Changing a minibinder against a TetR family regulator

The target was a TetR family transcriptional regulator from Saccharicrinis carchari.

Target sequence: MAKNESMMRIDNNTIIEKAREIVGRHGTKGLSVVRLARELDVGENDLLPFITKDDDVFLLLLLDLEANFIKLTRELSHENQSPDIELQLFFRRLYFIFEKNPHYRSIIFDDSLYRKNKNIAKTFMRIRDSVEYYLSKIIDEGKREKRFKTKQSTQLLVNSIILSFRSFVEDEHLINEMIRELQTLRVL

Starting minibinder: MDKFEKYIKKKLKKIKKTKNKKKAHRAMLYFLMKIAESIAKKFKLPLSEAEKKMIKIFKEFSKKI

Structure prediction before any mutation:
Amino acid sequence: MAKNESMMRIDNNTIIEKAREIVGRHGTKGLSVVRLARELDVGENDLLPFITKDDDVFLLLLLDLEANFIKLTRELSHENQSPDIELQLFFRRLYFIFEKNPHYRSIIFDDSLYRKNKNIAKTFMRIRDSVEYYLSKIIDEGKREKRFKTKQSTQLLVNSIILSFRSFVEDEHLINEMIRELQTLRVL
Amino acid sequence: MDKFEKYIKKKLKKIKKTKNKKKAHRAMLYFLMKIAESIAKKFKLPLSEAEKKMIKIFKEFSKKI
Repeated sequence: MAKNESMMRIDNNTIIEKAREIVGRHGTKGLSVVRLARELDVGENDLLPFITKDDDVFLLLLLDLEANFIKLTRELSHENQSPDIELQLFFRRLYFIFEKNPHYRSIIFDDSLYRKNKNIAKTFMRIRDSVEYYLSKIIDEGKREKRFKTKQSTQLLVNSIILSFRSFVEDEHLINEMIRELQTLRVL
Repeated sequence: MDKFEKYIKKKLKKIKKTKNKKKAHRAMLYFLMKIAESIAKKFKLPLSEAEKKMIKIFKEFSKKI
């Protein structure tokens, strides 16, 4: 029996895009093989050649997020803006990326995904390390160029920004407040 | 056990329980980014030691992002 004939409209991209839409509308708990099959108008067995479990799809979506982060930071590095402007642009563009891609919020902020799969947890940690490295570089450069006047160590600042990361990708106004605090000398 | 670490963890947990999540996140940002030197002074710790302890705690709280 030729499987290609029974699966003529289904490929990896079709599955990934539908999974993205389901996660974006319903969160990670809304994604199941049953719902995916129903929304693609295929049988559940038609999906087995492409996905064996939800984790395979979630990992693909997470790798796509990582790729978009790398693309964003690469584009910003070629724009030759001062460090304070680059930091503002990074979070502003990331805010709009998350507005256009609600599924990124669902997968990155879902605690249960970290516990579910070793490869998913490893990929989350790699993304976090990449964000920490990128922010450290910008903040150090901003201090060196006297664009950031804060007395706090770069590592403390970066880890506090990451701790508040959800706020920055959900509330554009907080980005401006953070930048202003970095630019301001505070004496206590 | 450590009085400084207990203070920081207590503040983070209180912010986490705040009903208005946007207000809680904003308060966390301003509190933690602006006041490391003042908290270190309050507990009579060298700034570098206070920062090291805070970084450790922040990493524990943000592993889940």

Every structure and every effect on binding described here was a computed prediction, not a measurement.

The first step changed the binder's methionine 33 to phenylalanine and lysine 34 to glycine, and together they were predicted to be beneficial. Both sat in the second helix. Met33 had rested against target Leu182 and made a backbone hydrogen bond to Gln152, while Lys34 had formed a salt bridge with target Glu181 but lay near the like charge of Arg186. Their replacements only grazed the target in this model, although binder His25 and Leu29 found new contacts with target Leu174 and Glu177, respectively. Removing the lysine may have eased repulsion or let the helix settle, but neither change could be credited alone. Both entered the working design.

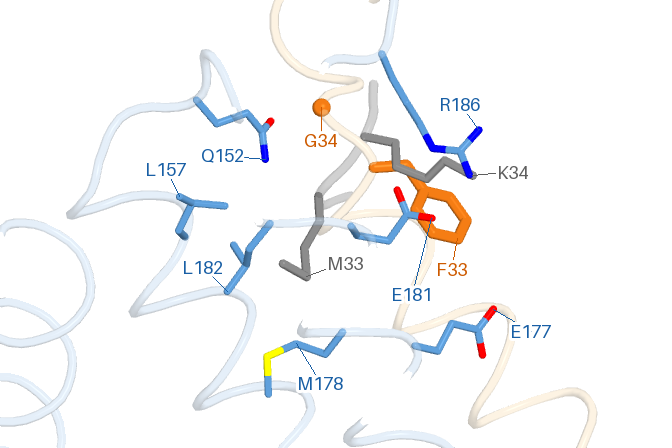
Methionine 33 to phenylalanine and lysine 34 to glycine, with old side chains gray, new ones orange, and target residues including Gln152, Glu181, Leu182 and Arg186 blue. Here and below, any dashes link polar atoms that lie close in one sampled model; some don't hold up in repeat predictions, and the text doesn't count them.

Next came phenylalanine 31 to tyrosine with lysine 64 to glutamate, a pair predicted to be strongly deleterious. Binder Phe31, in the second helix, had no consistent contact with the target, and Lys64, in the tail, only brushed target Ile108, Phe109, Asp111 and Tyr114. The variant could not be placed reliably on the target. A glutamate near Asp111 might have been repelled, but such light contacts did not explain so large a loss. Neither change was kept.

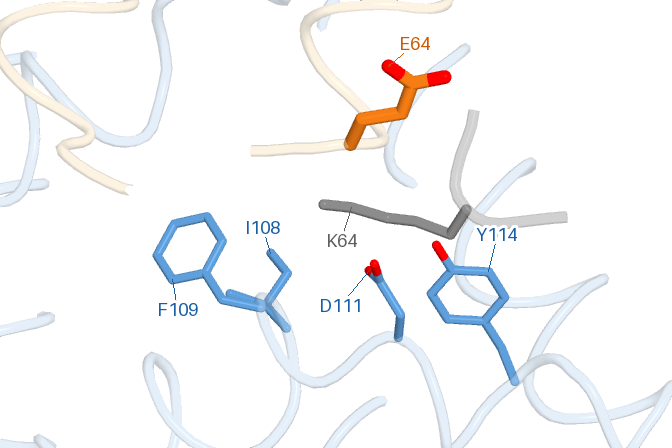
Lysine 64 to glutamate, overlaid on the earlier pose beside target Ile108, Phe109, Asp111 and Tyr114.

Changing glutamate 51 to tyrosine was also predicted to be strongly deleterious. From the binder's third helix, Glu51 had hydrogen bonded to both the backbone and side chain of target Ser153 and leaned on Leu156. With tyrosine, no dependable binding arrangement emerged. A carboxylate can accept several hydrogen bonds in a small space, which a bulky phenol probably could not reproduce. The glutamate stayed.

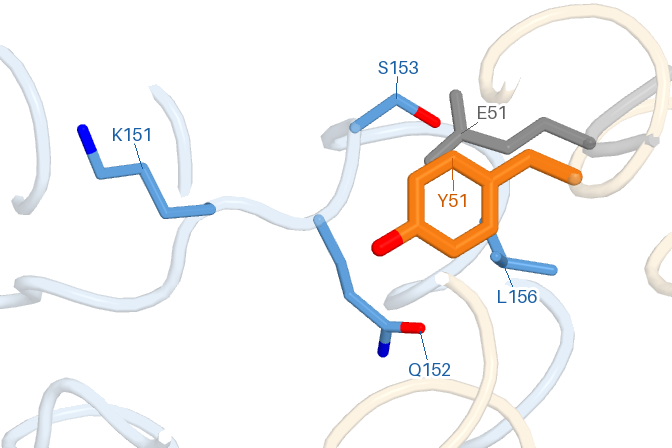
Glutamate 51 to tyrosine, overlaid on the earlier pose with target Lys151, Gln152, Ser153 and Leu156.

The fourth step, histidine 25 to glutamate, was predicted to be beneficial. His25, in the binder's second helix, had lain against target Ser167 and Leu174. Glu25 kept the leucine contact but sat near the negative charge of target Asp171, and binder Arg26 lost its salt bridge to target Glu177. Those details hardly suggested a gain. The benefit may have arisen nearby, where binder Met28 now reached target Ser164 and Leu174, and binder Tyr30 met target Arg186. Glu25 joined the working design.

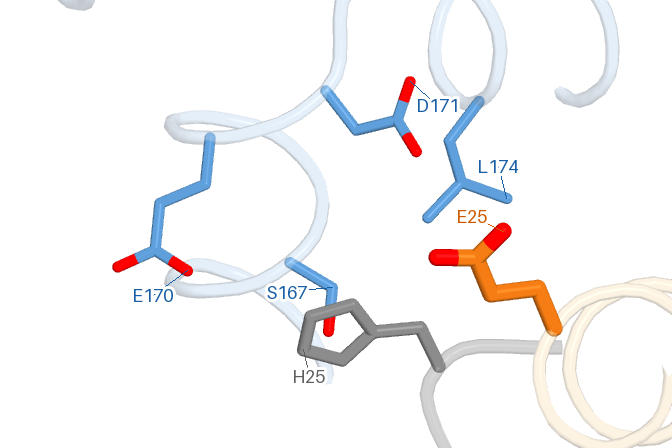
Histidine 25 to glutamate, with target Ser167, Glu170, Asp171 and Leu174.

For glycine 34 to methionine, the predicted effect was strongly deleterious. The glycine had only skimmed target Gln152, Glu181 and Arg186. Methionine reached target Ser160, Ile161 and Met178, but the binder shifted: its Leu29 left target Phe168 and Met178, and its Met28 left target Leu174. The long side chain apparently won its contacts at the expense of the existing hydrophobic fit. Glycine was retained.

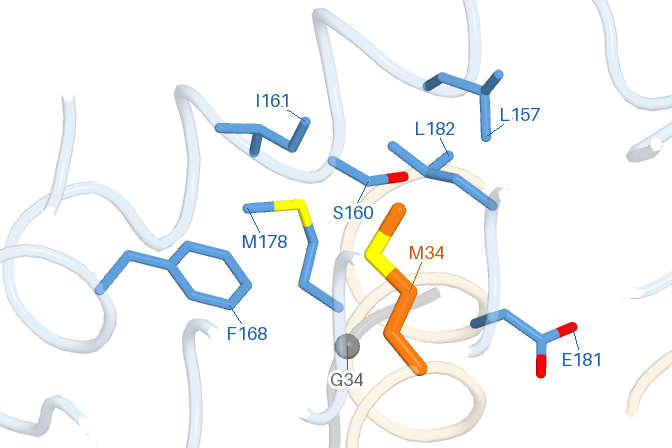
Glycine 34 to methionine, with the old binder overlaid on the new pose near target Ser160, Ile161, Phe168 and Met178.

The sixth step combined leucine 12 to alanine with leucine 32 to asparagine and was predicted to be strongly deleterious. Leu12, in the binder's first helix, had touched target Leu163, a contact alanine did not maintain. In the second helix, Leu32 had made backbone hydrogen bonds to target Gln152 and Ser160, whereas Asn32 bonded to Ser164. Binder Arg26 regained its salt bridge, but Met28 and Tyr30 lost their recently acquired contacts. Giving up two leucines plausibly weakened the interface or the binder's own core, though their effects could not be separated. Both leucines stayed.

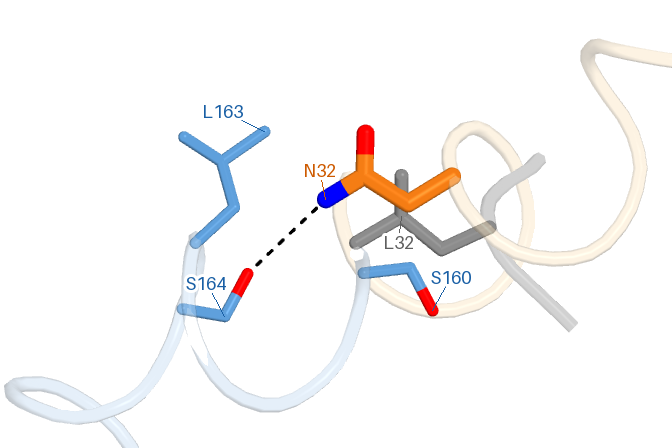
Leucine 32 to asparagine, with target Ser160, Leu163 and Ser164.

Leucine 32 to histidine, made alone, was predicted to be neutral. The histidine hydrogen bonded to target Ser160 and Ser164 and lay against Phe168, so this serine-lined site evidently could accommodate a polar ring. Elsewhere, contacts were traded: binder Phe33, for example, gained target Leu182 but lost Ser160, and binder Leu29 lost target Phe168. Gains and losses may have cancelled, particularly since polar groups must shed water to bond at an interface. The working design kept leucine.

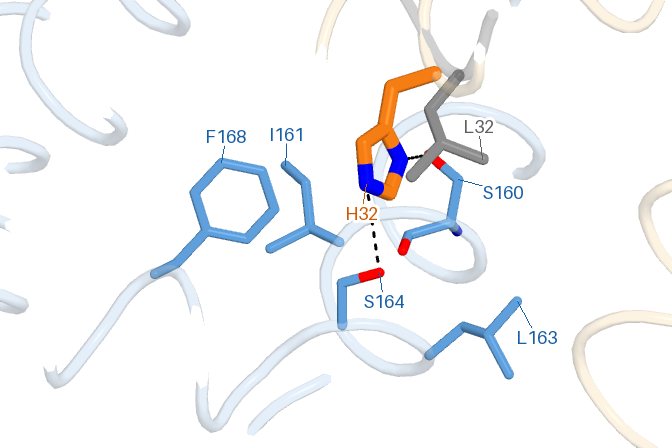
Leucine 32 to histidine, with target Ser160, Ile161, Leu163, Ser164 and Phe168.

Then phenylalanine 33 to isoleucine was paired with alanine 36 to leucine, and the prediction was strongly deleterious. By this stage, binder Phe33 was modelled nestling among target Leu157, Ser160, Ile161, Phe168, Met178 and Glu181. Binder Ala36, a helical turn away, sat against target Gln152 and made a backbone hydrogen bond to it. The variant's position on the target was uncertain. Isoleucine may have filled the ring's pocket poorly, leucine may have crowded Gln152, or both. The pair was dropped.

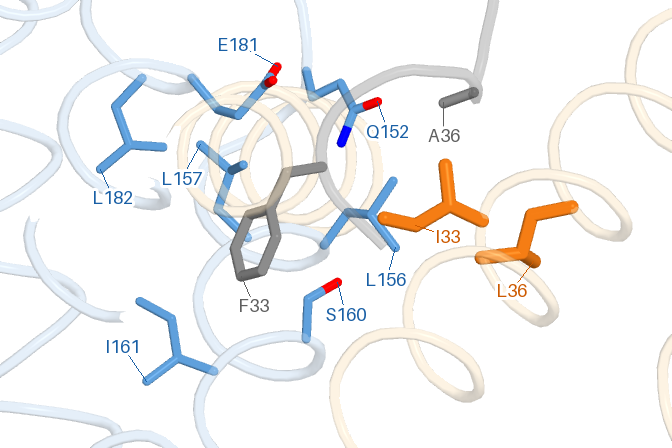
Phenylalanine 33 to isoleucine and alanine 36 to leucine, overlaid on the earlier pose near target Gln152, Leu157, Ser160 and Ile161.

Phenylalanine 33 to isoleucine returned alongside glutamate 51 to threonine, and this too was predicted to be strongly deleterious. Again no trustworthy complex emerged. Besides losing the aromatic ring, the binder now had a side chain at position 51 that was probably too short to reproduce glutamate's hydrogen bonds to target Ser153. Isoleucine was a shared suspect in these two steps, but it was never tested alone. The working design was unchanged.

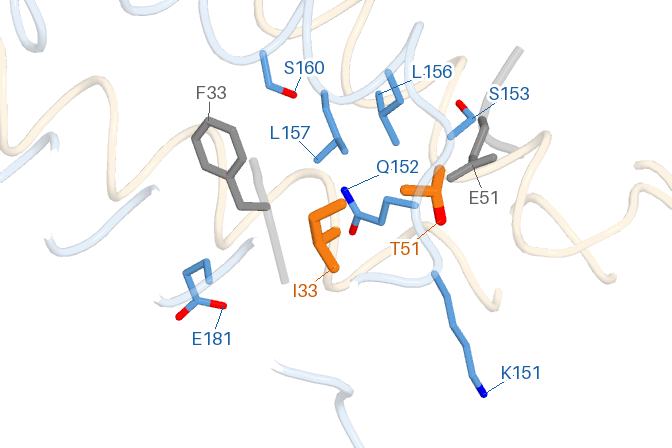
Phenylalanine 33 to isoleucine and glutamate 51 to threonine, overlaid on the earlier pose near target Ser153, Leu156, Leu157 and Ser160.

The tenth step, leucine 29 to proline, was predicted to be strongly deleterious. Binder Leu29 had fitted against target Phe168, Leu174, Glu177 and Met178, while proline scarcely reached even Glu177. Binder Leu32 also lost its backbone hydrogen bond to target Gln152. Proline lacks the amide hydrogen that helical bonding needs, so it probably distorted the second helix as well as removing a hydrophobic anchor. It was discarded.

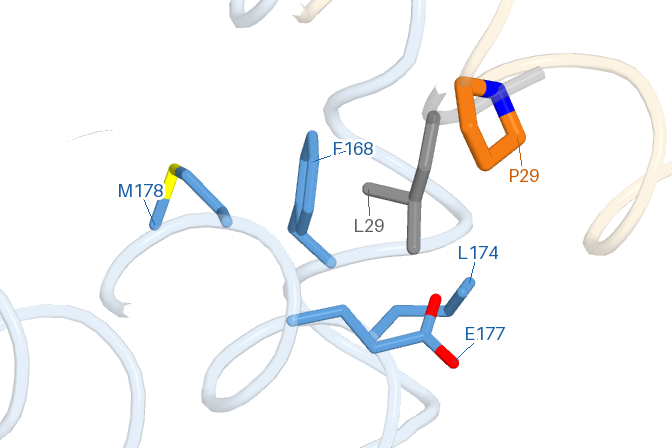
Leucine 29 to proline, with target Phe168, Leu174, Glu177 and Met178.

Changing tyrosine 30 to lysine was predicted to be beneficial. This second-helix tyrosine had leaned on target Arg186, yet the lysine made no lasting contact with the target. Instead, binder Lys21 gained a salt bridge to target Glu170 and binder Glu25 a hydrogen bond to target Ser167, while binder Met28 lost some packing. The benefit therefore seemed indirect, perhaps reflecting a small adjustment of the helix. Lys30 was carried forward.

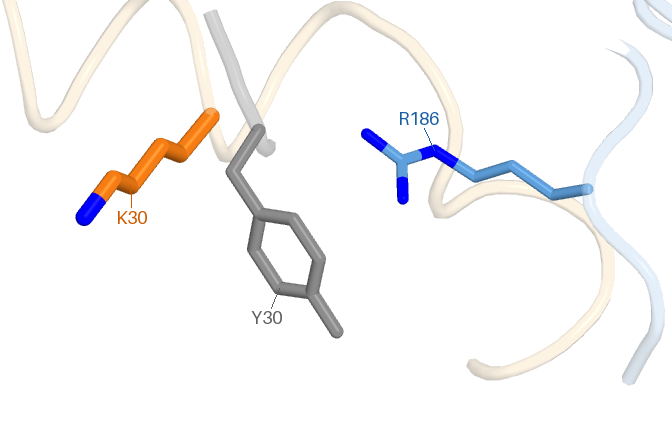
Tyrosine 30 to lysine, beside target Arg186.

Isoleucine 35 to serine was likewise predicted to be beneficial. At this second-helix position, both residues made the same backbone hydrogen bond to target Gln152, and the newly gained bonds to target Glu170 and Ser167 disappeared. The contacts did not explain the improvement, although they suggested that those bonds were dispensable. Ser35 became part of the working design.

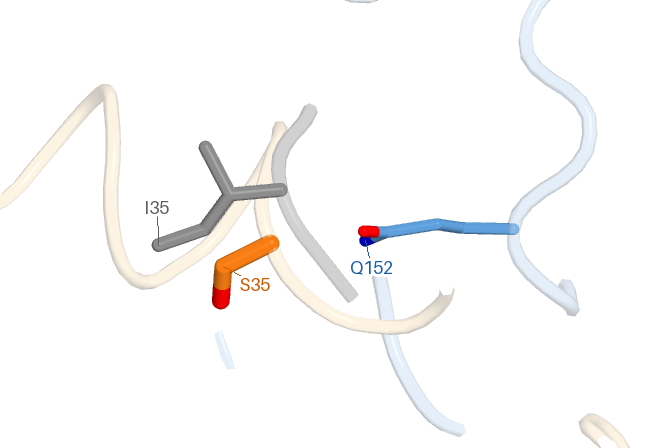
Isoleucine 35 to serine, beside target Gln152.

With arginine 26 to lysine, the predicted effect was neutral. Arg26, in the binder's second helix, had again been forming a salt bridge with target Glu177, while the shorter lysine found no regular partner. That bridge apparently contributed little, as is common for charge pairs exposed to water. Arginine remained.

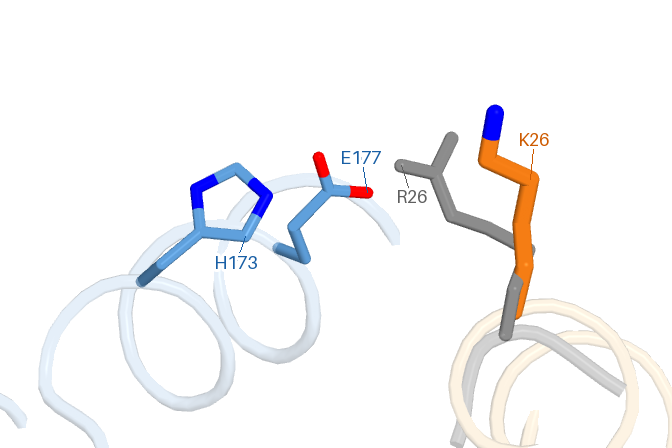
Arginine 26 to lysine, with target His173 and Glu177.

The fourteenth step, leucine 32 to phenylalanine, was predicted to be deleterious. Like leucine, the ring contacted target Ser160 and Leu163, and the backbone hydrogen bond to Gln152 survived, but the one to Ser160 was lost. Binder Met28 gained contacts with target Phe168 and Leu174 without making up the difference. Since histidine had been tolerated in an earlier working design, the larger, wholly nonpolar ring may have fitted less well beside the serines. Leucine stayed.

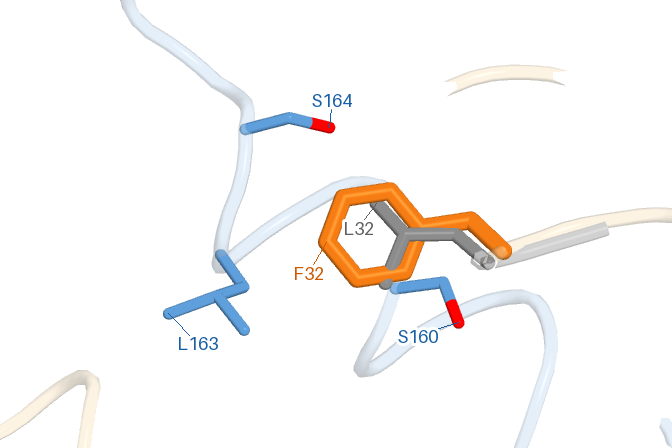
Leucine 32 to phenylalanine, with target Ser160, Leu163 and Ser164.

Glutamate 37 to leucine was predicted to be deleterious as well. In the binder's second helix, Glu37 had made only glancing contact with target Leu188, whereas leucine settled against both Val187 and Leu188. Farther away, however, binder Phe58 lost contact with target Asn159, binder Lys59 its salt bridge to target Glu132, and binder Lys64 its hydrogen bond to the backbone of target Ile108. The new packing may have drawn the third helix and tail out of position. The change was not kept.

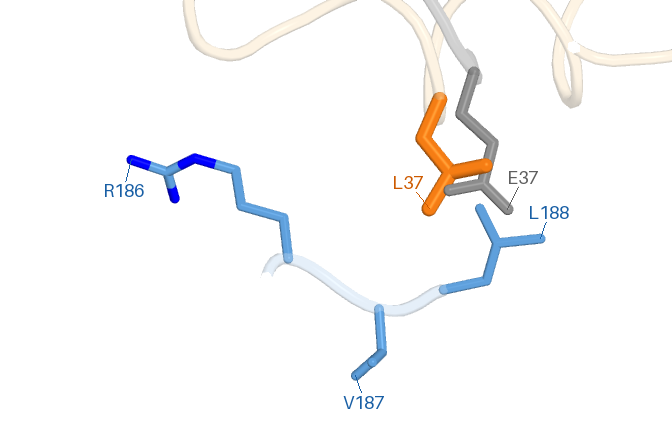
Glutamate 37 to leucine, with target Arg186, Val187 and Leu188.

The best design overall thus carried Glu25, Lys30, Phe33, Gly34 and Ser35. Its interface was modelled with confidence, and its predicted binding was far better than that of the starting design.

Final minibinder: MDKFEKYIKKKLKKIKKTKNKKKAERAMLKFLFGSAESIAKKFKLPLSEAEKKMIKIFKEFSKKI

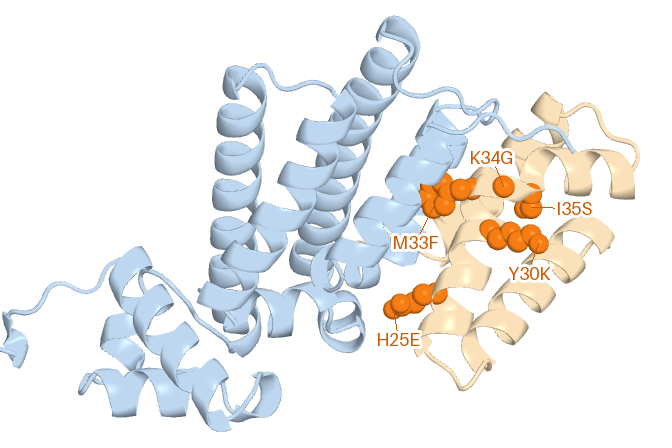
The whole final complex, with the target pale blue, the binder pale orange, and side chains that differ from the start as orange spheres.

What the predictions favored was a hydrophobic face on an unbroken second helix. Binder Leu29 and aromatic Phe33 covered the target patch around Phe168 and Met178, while binder position 32, beside target Ser160, suited leucine or histidine better than phenylalanine. Small residues at binder positions 34 to 36 accompanied a close approach to target Gln152. At the edges, the binder fared better with glutamate at 25 and 37 and lysine at 30, for less certain reasons.

On the third helix, the predictions favored keeping Glu51 as a hydrogen bond acceptor for target Ser153. The binder's hydrophobic Met54, Ile55 and Phe58 gathered around target Leu156, and its Ile65 lay against target Ile108 and Phe165. Its Lys59, Ser62 and Lys64 paired with target Glu132, Arg128 and Asp111, respectively, though none of these supporting positions was tested alone. The changes to avoid were proline in the contact helix, a long side chain at 34, replacement of Glu51 and probably Phe33, and added hydrophobic bulk that gained a local contact while loosening the rest of the modelled interface.